# Redesigning a nanobody against a HigA antidote protein

The target was a HigA family addiction module antidote protein from Nostocales.

Target sequence: MIEITRTFTPDWVSPPGDTIADLLEERDWTQAQLADRLGYTEKHISLLINGKAPINEETALKLERVLGSTAAFWLSREAQYRAHLAQREEETGLSQVQ

Starting nanobody, numbered sequentially along the chain: QVQLVESGGGLVQAGGSLRLSCAASESLSSIFIVGWFRQAPGPEREFVATILISDGSTYYRNSVKGRFTISRDNAKNTVYLQMNNMKPEDTAVYYCAALQSSSSDPYGYNVYWGQGTQVTVSS

The two are predicted to dock like this:
């Protein structure tokens, strides 16, 4: 079996949703249980975990209440991920301001 | 539309200090987080520090913690990055970014970037 090895220098950044998934596993919660506690649909939780839905201030406050840490932590992770995505867009010549 | 203008970059000797400013075109009350990022020759733009506007909570990249301080002045619509005990490794173009609440998307936000300011630390 041959794998293509990527460098260990961070040329890729995981979404904040990876931390969400880790906490669910640690607590033995399902995505459905998280959705219920946050007041979101399971679809929205899946999008958050996969980095396809953004974490705004309201979501960060809910995550703080339900999963812990702080809203500032969640928003800092979101901003870091956003910076990663913006750089990737510039490298491909597809710059976009939202 | 928020416009961000960075200033305060320049040349500094190792061990020295600089203060960067990020002036916003509108009140910081519509912005919920501001961050500083930097890009040296390399694969990606690197996180430096963030500040949550509502309560002033801060987060720092580990390599700058204790040396850099992010702060805000809401009256001037400005966020600062005080950089002390600077090292050659801090040499980069520094960018500020802001996330603004969206009134039309309950899950989203708008992202704004400045054009960057060069910081060079000589050994």
């Amino acid at each position: 079996m041959i794998e293509i090895t990527r460098t260990f220098t961070p040329d890729w950044v995981s979404p904040p949703g990876d931390t969400i998934a880790d906490l669910l596993e640690e607590r033995d919660w399902t995505q459905a249980q998280l959705a219920d506690r946050l007041g979101y649909t399971e679809k929205h939780i899946s999008l958050l975990i996969n980095g396809k839905a953004p974490i705004n201030e309201e979501t960060a406050l809910k995550l703080e209440r339900v999963l812990g840490s702080t809203a500032a932590f969640w928003l800092s992770r979101e901003a870091q991920y956003r910076a990663h995505l913006a750089q990737r867009e510039e490298e491909t010549g597809l710059s976009q301001v939202q | 539309q928020v416009q961000l203008v960075e200033s305060g970059g320049g040349l500094v000797q190792a061990g020295g200090s600089l203060r960067l400013s990020c002036a916003a075109s509108e009140s910081l009350s519509s912005i919920f987080i501001v961050g500083w990022f930097r890009q040296a020759p390399g694969p990606e733009r690197e996180f430096v520090a963030t500040i949550l506007i509502s309560d002033g909570s801060t987060y720092y990249r580990n390599s700058v913690k204790g040396r850099f301080t992010i702060s805000r002045d809401n009256a001037k619509n400005t966020v600062y990055l005080q950089m002390n005990n600077m090292k050659p490794e801090d040499t980069a173009v520094y960018y500020c970014a802001a996330l603004q609440s969206s009134s039309s998307d309950p899950y989203g936000y708008n992202v704004y970037w400045g054009q960057g300011t060069q910081v060079t630390v000589s050994s």

All structures and binding effects described here were computed, and none was measured.

## Trial 1

With I31F engineered into the starting design, our first baseline, the target was predicted to find the binder a looser partner. I31, in CDR1, had made no persistent contact, and the phenylalanine variant could not be placed reliably on the target. The contacts did not explain the loss, though a bulkier ring may have disturbed the neighboring binder residues F32 and I33, which did reach the target.

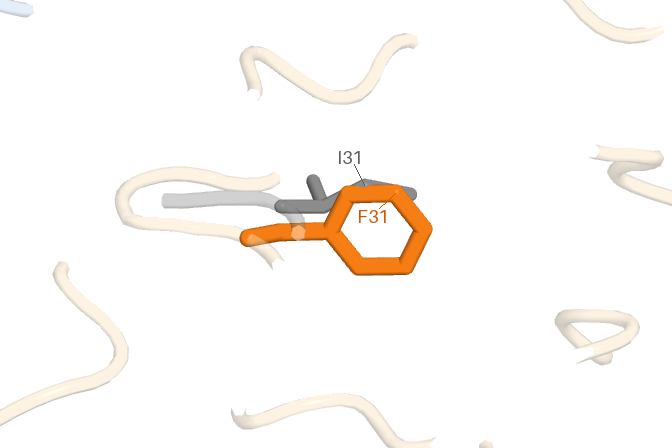
The I31F site, with the old side chain gray and the new one orange; target residues are blue in the close-ups, but none is near enough to appear here. Here and below, any dashes link polar atoms that lie close in one sampled model; the text counts only contacts that most of the models share.

## Trial 2

Model output for P106Y pointed to impaired binding. The backbone of P106, in CDR3, had formed a hydrogen bond to the target's N56, whereas the variant had no dependable binding geometry. Proline restricts the backbone, so it may have held the loop in a shape suited to that bond. The baseline kept its proline.

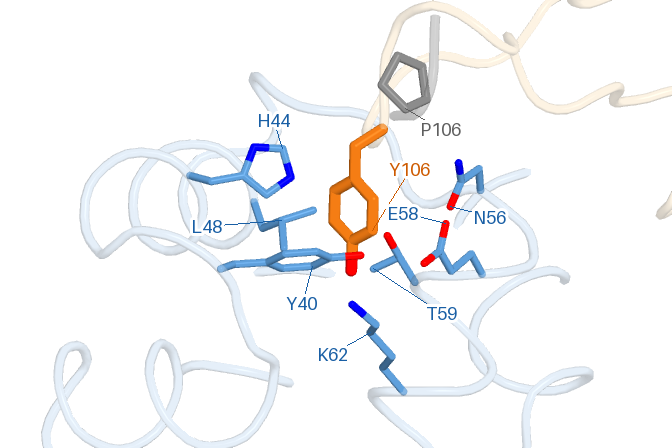
P106Y laid onto the earlier design's pose, with target residues Y40, H44, L48, N56, E58, T59 and K62.

## Trial 3

The modelled interface after I33W was far less stable. I33, in CDR1, had rested against the target's L75, an aliphatic pairing that buries nonpolar surface on both sides. With tryptophan, the binder's position became uncertain. The rigid indole was probably too large for the space beside this helix, and it was not kept.

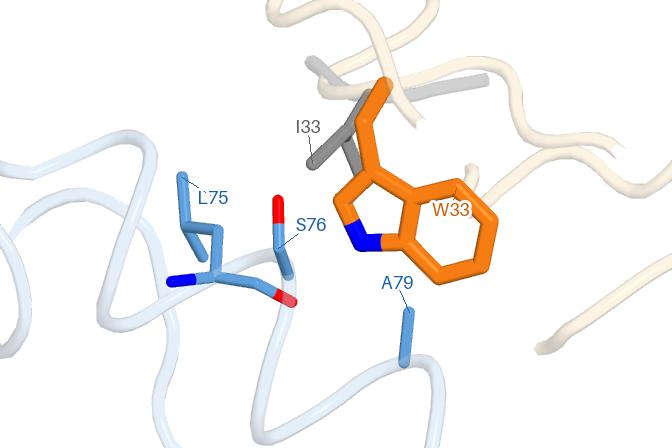
I33W beside target residues L75, S76 and A79.

## Trial 4

Given T50I, S57D and Y109Q together, the binder was predicted to be a much looser partner. In CDR2, T50 had both touched and hydrogen-bonded to the target's S76, while S57 only grazed the target's A72. Y109, in CDR3, had lain against the target's P54, I55, N56, E78 and R82, with a hydrogen bond to E78.

No convincing complex emerged. Isoleucine lacks threonine's hydroxyl and glutamine lacks tyrosine's broad ring, so either could have been costly, but their effects could not be separated from that of the added charge.

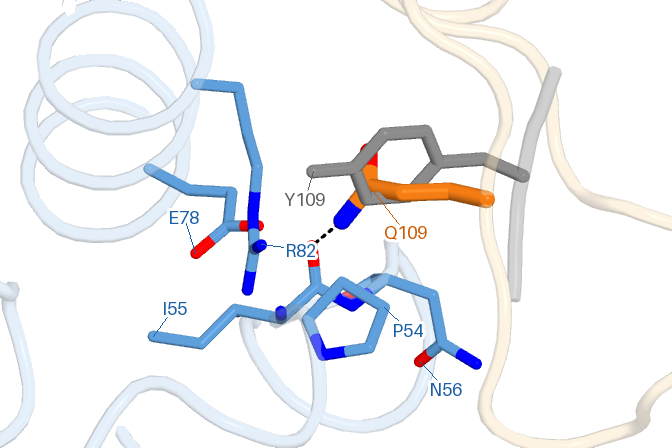
Y109Q with target residues P54, I55, N56, E78 and R82.

## Trial 5

For L52I, Y109L and V111I, the model returned impaired binding. L52, in CDR2, had sat against the target's A72, and V111, in CDR3, had only skimmed the target's R82, V97 and Q98. The new arrangement was too uncertain to read. Leucine at binder position 109 could offer neither an aromatic face nor a hydrogen bond to the target's E78, a reasonable suspect, although it was not tested alone. The baseline stood.

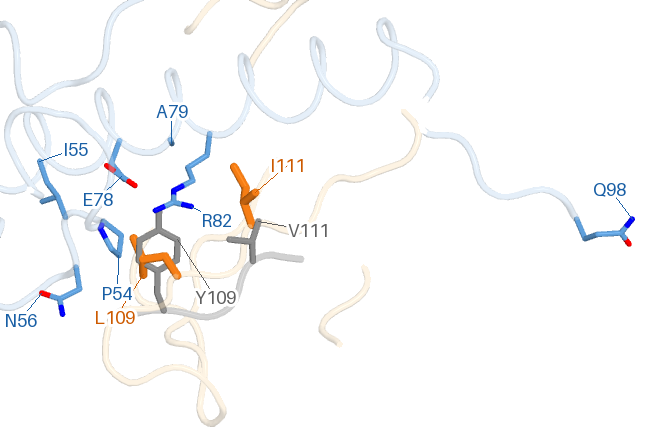
Y109L and V111I with target residues P54, I55, N56, E78, A79, R82 and Q98.

## Trial 6

After F32Y, the computed interface was far less stable. F32, in CDR1, had leaned on the target's E57 and L75, and the tyrosine variant found no well-defined placement. Since only a hydroxyl was added, I inferred that the ring tip had little spare room, or that a polar group was being buried without a suitable partner. The nearby glutamate was evidently not enough to make it worthwhile.

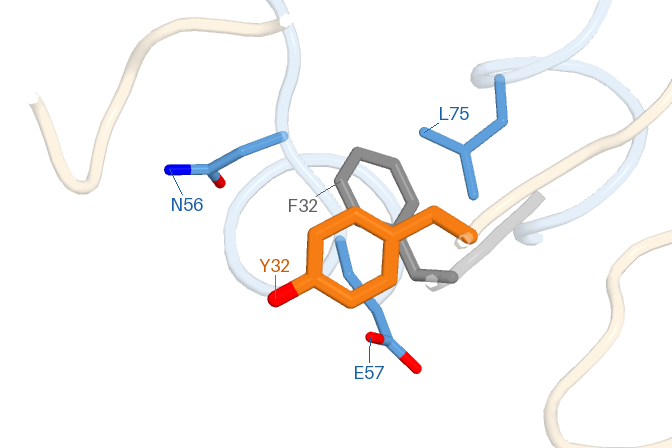
F32Y with target residues N56, E57 and L75.

## Trial 7

With I33L, S54R and T58S built in, the target was predicted to find the binder a much tighter partner, and this design became the baseline. L33 kept isoleucine's contact with the target's L75. In CDR2, R54 lightly touched the target's E57 and L61, where serine had brushed only E57. S58 just reached the target's A72, where threonine had made no lasting contact.

These small differences did not account for so large a gain. Leucine branches farther from the backbone than isoleucine and may have fitted better, but no replacement could be credited individually. In the new baseline, binder F32 also lay against the target's N56, while binder L52 made only light contacts.

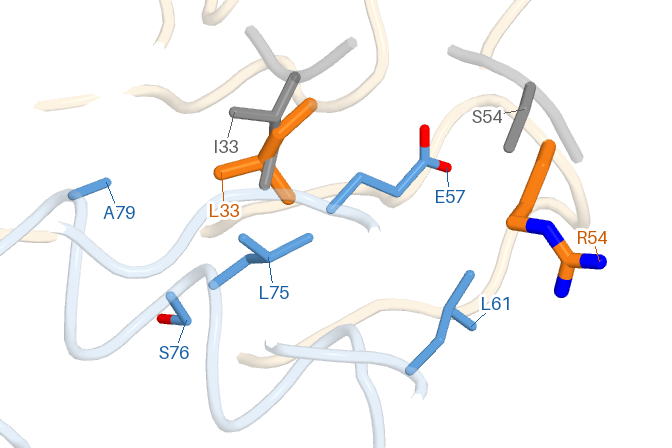
I33L and S54R with target residues E57, L61, L75, S76 and A79.

## Trial 8

The model's verdict on F32W, T50Q and S101Y was severely impaired binding. Binder F32 had fitted against the target's N56, E57 and L75, and T50 had hydrogen-bonded to the target's S76. S101, in CDR3, had only brushed the target's E57. All three side chains grew, and the variant could not be positioned with confidence. Crowding was a likely cause, and glutamine may also have been too long to reproduce threonine's bond.

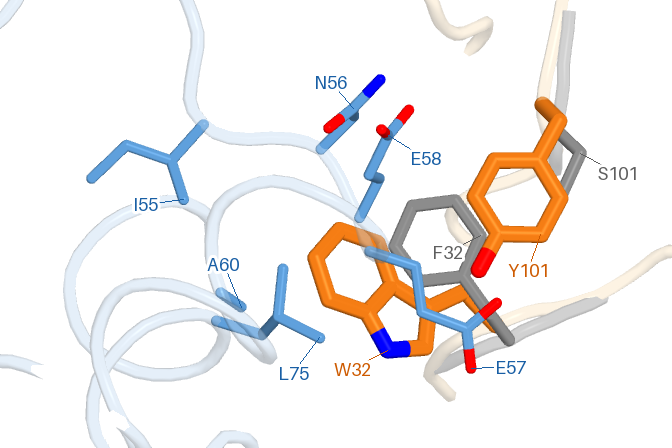
F32W and S101Y laid onto the earlier design's pose, with target residues I55, N56, E57, E58, A60 and L75.

## Trial 9

The interface after F32H, Y59S and Y109H was predicted to be far less stable. Besides altering the rings at binder positions 32 and 109, this trial removed that of Y59, in CDR2, which had covered the target's F73 and S76. No reliable complex remained to inspect. Histidine is smaller and more polar than the residues it replaced, and serine has no ring, so the combined loss of nonpolar surface may have been responsible.

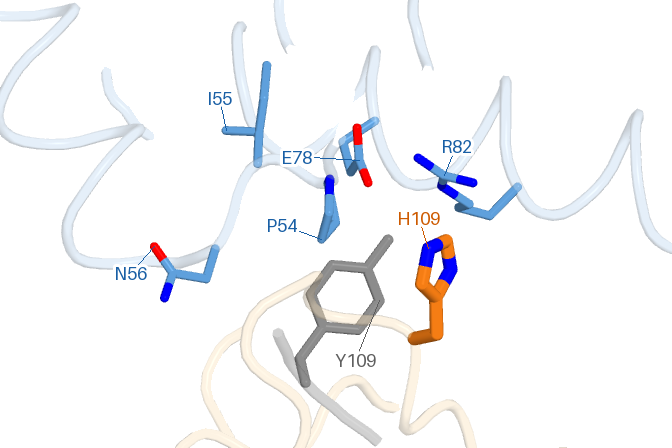
Y109H laid onto the earlier design's pose, with target residues P54, I55, N56, E78 and R82.

## Trial 10

Carrying F32Y, Y107Q and Y109S, the binder was expected to hold the target much more loosely. Y107, in CDR3, had nestled against the target's Y40 and H44, an aromatic patch well suited to another ring. Serine at binder position 109 was presumably too short to span the target's P54 to N56 loop and reach E78. The variant's placement was unresolved. Because F32Y had already caused a large predicted loss alone, this trial could not establish the cost of removing the two tyrosines.

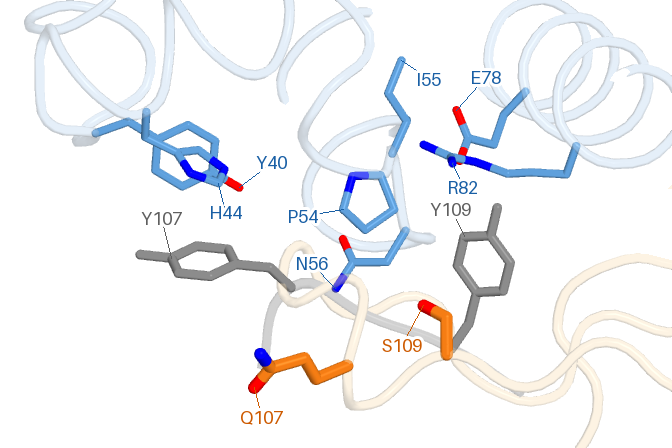
Y109S and Y107Q laid onto the earlier design's pose, with target residues Y40, H44, P54, I55, N56, E78 and R82.

## Trial 11

Model output for F32L, L52N and Y59D indicated greatly impaired binding. Binder L52 had lightly touched the target's E57, A71, A72 and L75, a mostly nonpolar surface with little to offer an amide. Aspartate at binder position 59 put a charge where a ring had met the target's F73, and leucine at 32 gave up another flat face. Any of these might have contributed, and the model supplied no trustworthy geometry to distinguish them.

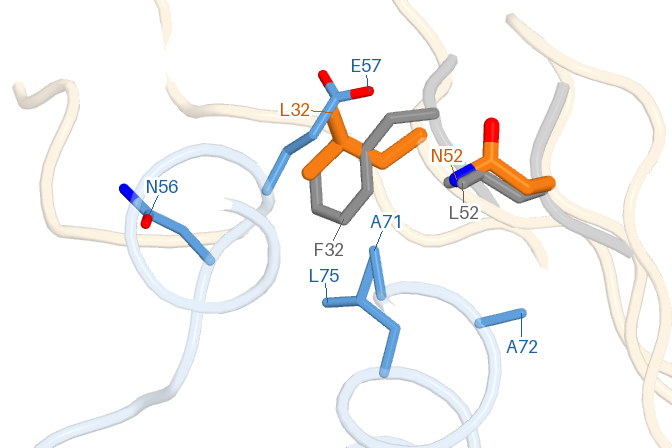
F32L and L52N laid onto the earlier design's pose, with target residues N56, E57, A71, A72 and L75.

## Trial 12

Following L52G, R54P and G108S, the modelled interface was far less stable. All three binder residues had made only glancing contacts, with G108, in CDR3, skimming the target's P54 and N56. The variant had no clear binding mode. Adding a glycine and a proline to CDR2 while removing a glycine from CDR3 changes the backbone shapes available, so I suspected loop conformation. The trial 7 design remained the baseline.

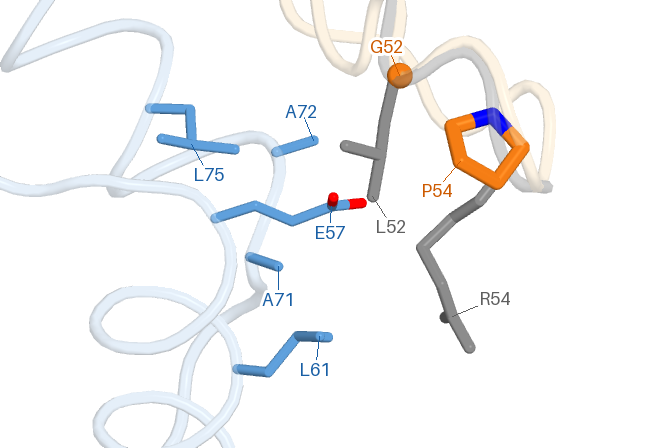
R54P and L52G laid onto the earlier design's pose, with target residues E57, L61, A71, A72 and L75.

## Trial 13

With R54I alone, the target was predicted to find the binder a tighter partner, and the replacement was carried forward. Arginine had grazed the target's E57 and L61, whereas isoleucine grazed only E57. The gains appeared nearby: binder L52 settled against the target's A71 and A72, and binder Y59 also closed onto A72.

Removing the long, charged side chain may have let CDR2 sit closer to this helix. The result also suggested that arginine's proximity to the glutamate had not been an important attraction.

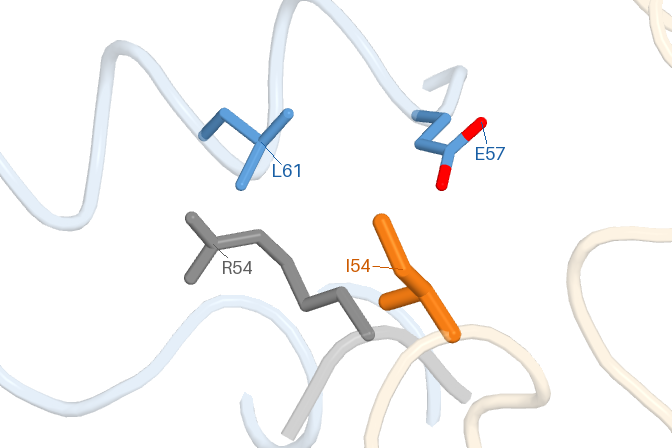
R54I with target residues E57 and L61.

## Trial 14

For L52I, S101G and N110P, the model predicted sharply impaired binding. Binder L52 had been seated on the target's A71 and A72. In CDR3, S101 had been marginal and N110 had no consistent contact. The variant's orientation was left in doubt. Isoleucine's branch near the backbone may have suited the alanines less well, but a proline directly after binder Y109 could equally have distorted CDR3. None was kept.

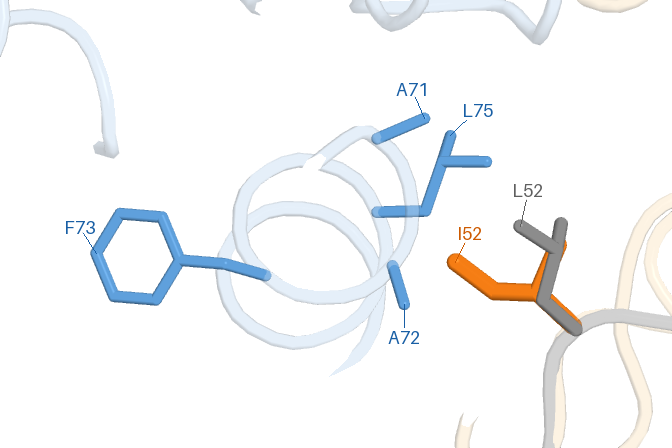
L52I laid onto the earlier design's pose, with target residues A71, A72, F73 and L75.

## Trial 15

The computed interface after L52F, I54S and S102D was more stable, making this the new baseline. F52 retained leucine's contacts with the target's A71 and A72 and extended to E57 and L75. S54, restored to its starting identity, brushed the target's E57 as isoleucine had. Position 102, in CDR3, made no sustained contact as either serine or aspartate. Elsewhere, the binder's framework E44 lost contact with the target's Q87.

Alanines leave room on a helix face for a broad ring, so phenylalanine offered the most visible explanation, though it was never isolated.

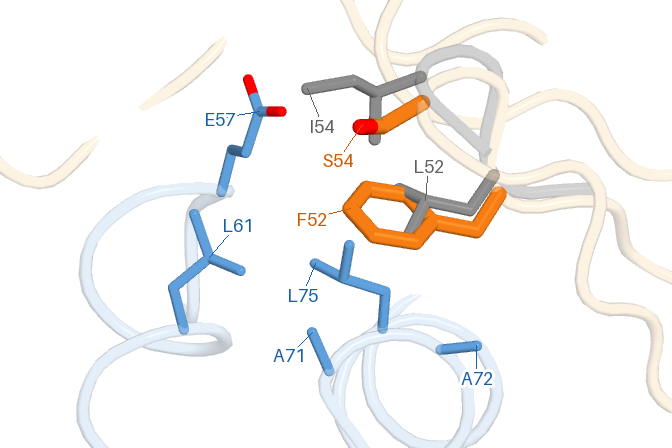
L52F and I54S with target residues E57, L61, A71, A72 and L75.

## Trial 16

With L33V, F52I and Y109L introduced, the binder was predicted to be a much looser partner, and the baseline stayed. V33 still met the target's L75, and I52 kept the target's A71, A72 and L75 but lost E57. L109 touched the target's P54, E78 and R82, giving up I55, N56 and the hydrogen bond to E78.

Binder Y59 also lost its hydrogen bond to the target's T70. New contacts from binder L99 to the target's A79, and from binder V111 to R82, apparently did not compensate. The smaller side chains seemed to preserve the general site while fitting it less completely.

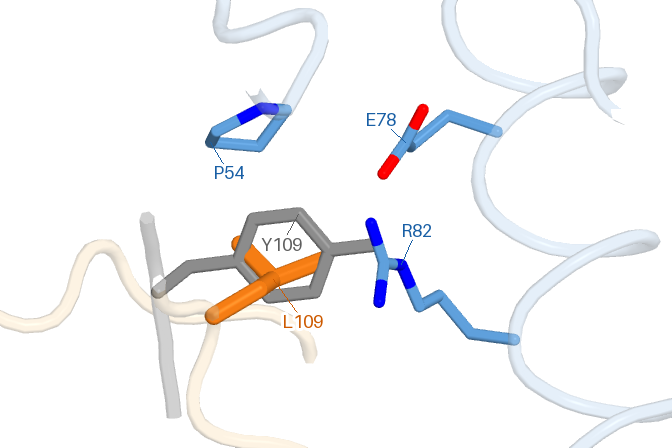
Y109L, with the old binder laid onto the new pose, beside target residues P54, E78 and R82.

## The final design and the target's preferences

The best design overall came from trial 15. It differed from the start by I33L, L52F, T58S and S102D, and was predicted to bind far better, with a confidently modelled interface.

Final sequence: QVQLVESGGGLVQAGGSLRLSCAASESLSSIFLVGWFRQAPGPEREFVATIFISDGSSYYRNSVKGRFTISRDNAKNTVYLQMNNMKPEDTAVYYCAALQSDSSDPYGYNVYWGQGTQVTVSS

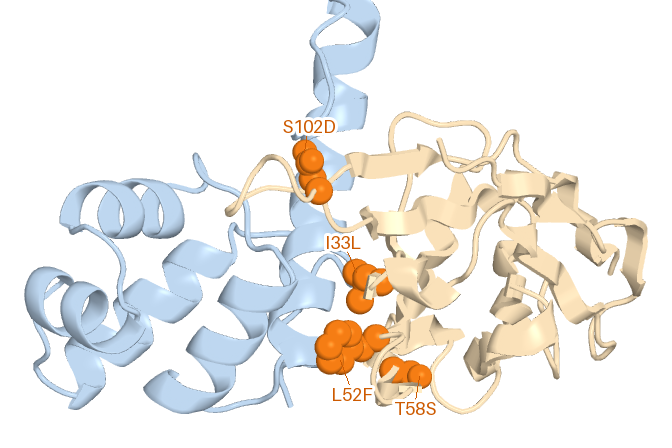
The whole final complex, with the target pale blue, the binder pale orange and the side chains that differ from the start as orange spheres.

The predictions favored close nonpolar packing around the target's L75, supplied by binder F32, L33 and F52, with F52 also covering the target's A71 and A72. Alongside, they favored keeping two hydroxyl-bearing binder residues: T50, bonded to the target's S76, and Y59, bonded to T70 and lying over A72, F73 and S76.

In CDR3, the preferred set was P106 for its backbone bond to the target's N56, Y107 against Y40 and H44, and Y109 bridging the P54 to N56 loop and E78. The framework completed the interface, with F37, F47 and W113 along the target's A79, Q80 and A83, and the backbones of P43 and R45 bonded to Q87. Those framework positions were never varied.

On the binder, the predictions argued most directly against phenylalanine at 31, tyrosine at 32 or 106, and tryptophan at 33, and preferred isoleucine to arginine at 54, although serine served in the final design. Every design that replaced Y109 also fared worse, always in combination with other changes. Overall, they favored preserving the aromatic contacts and hydrogen bonds while refining the hydrophobic fit around the target's A71, A72 and L75.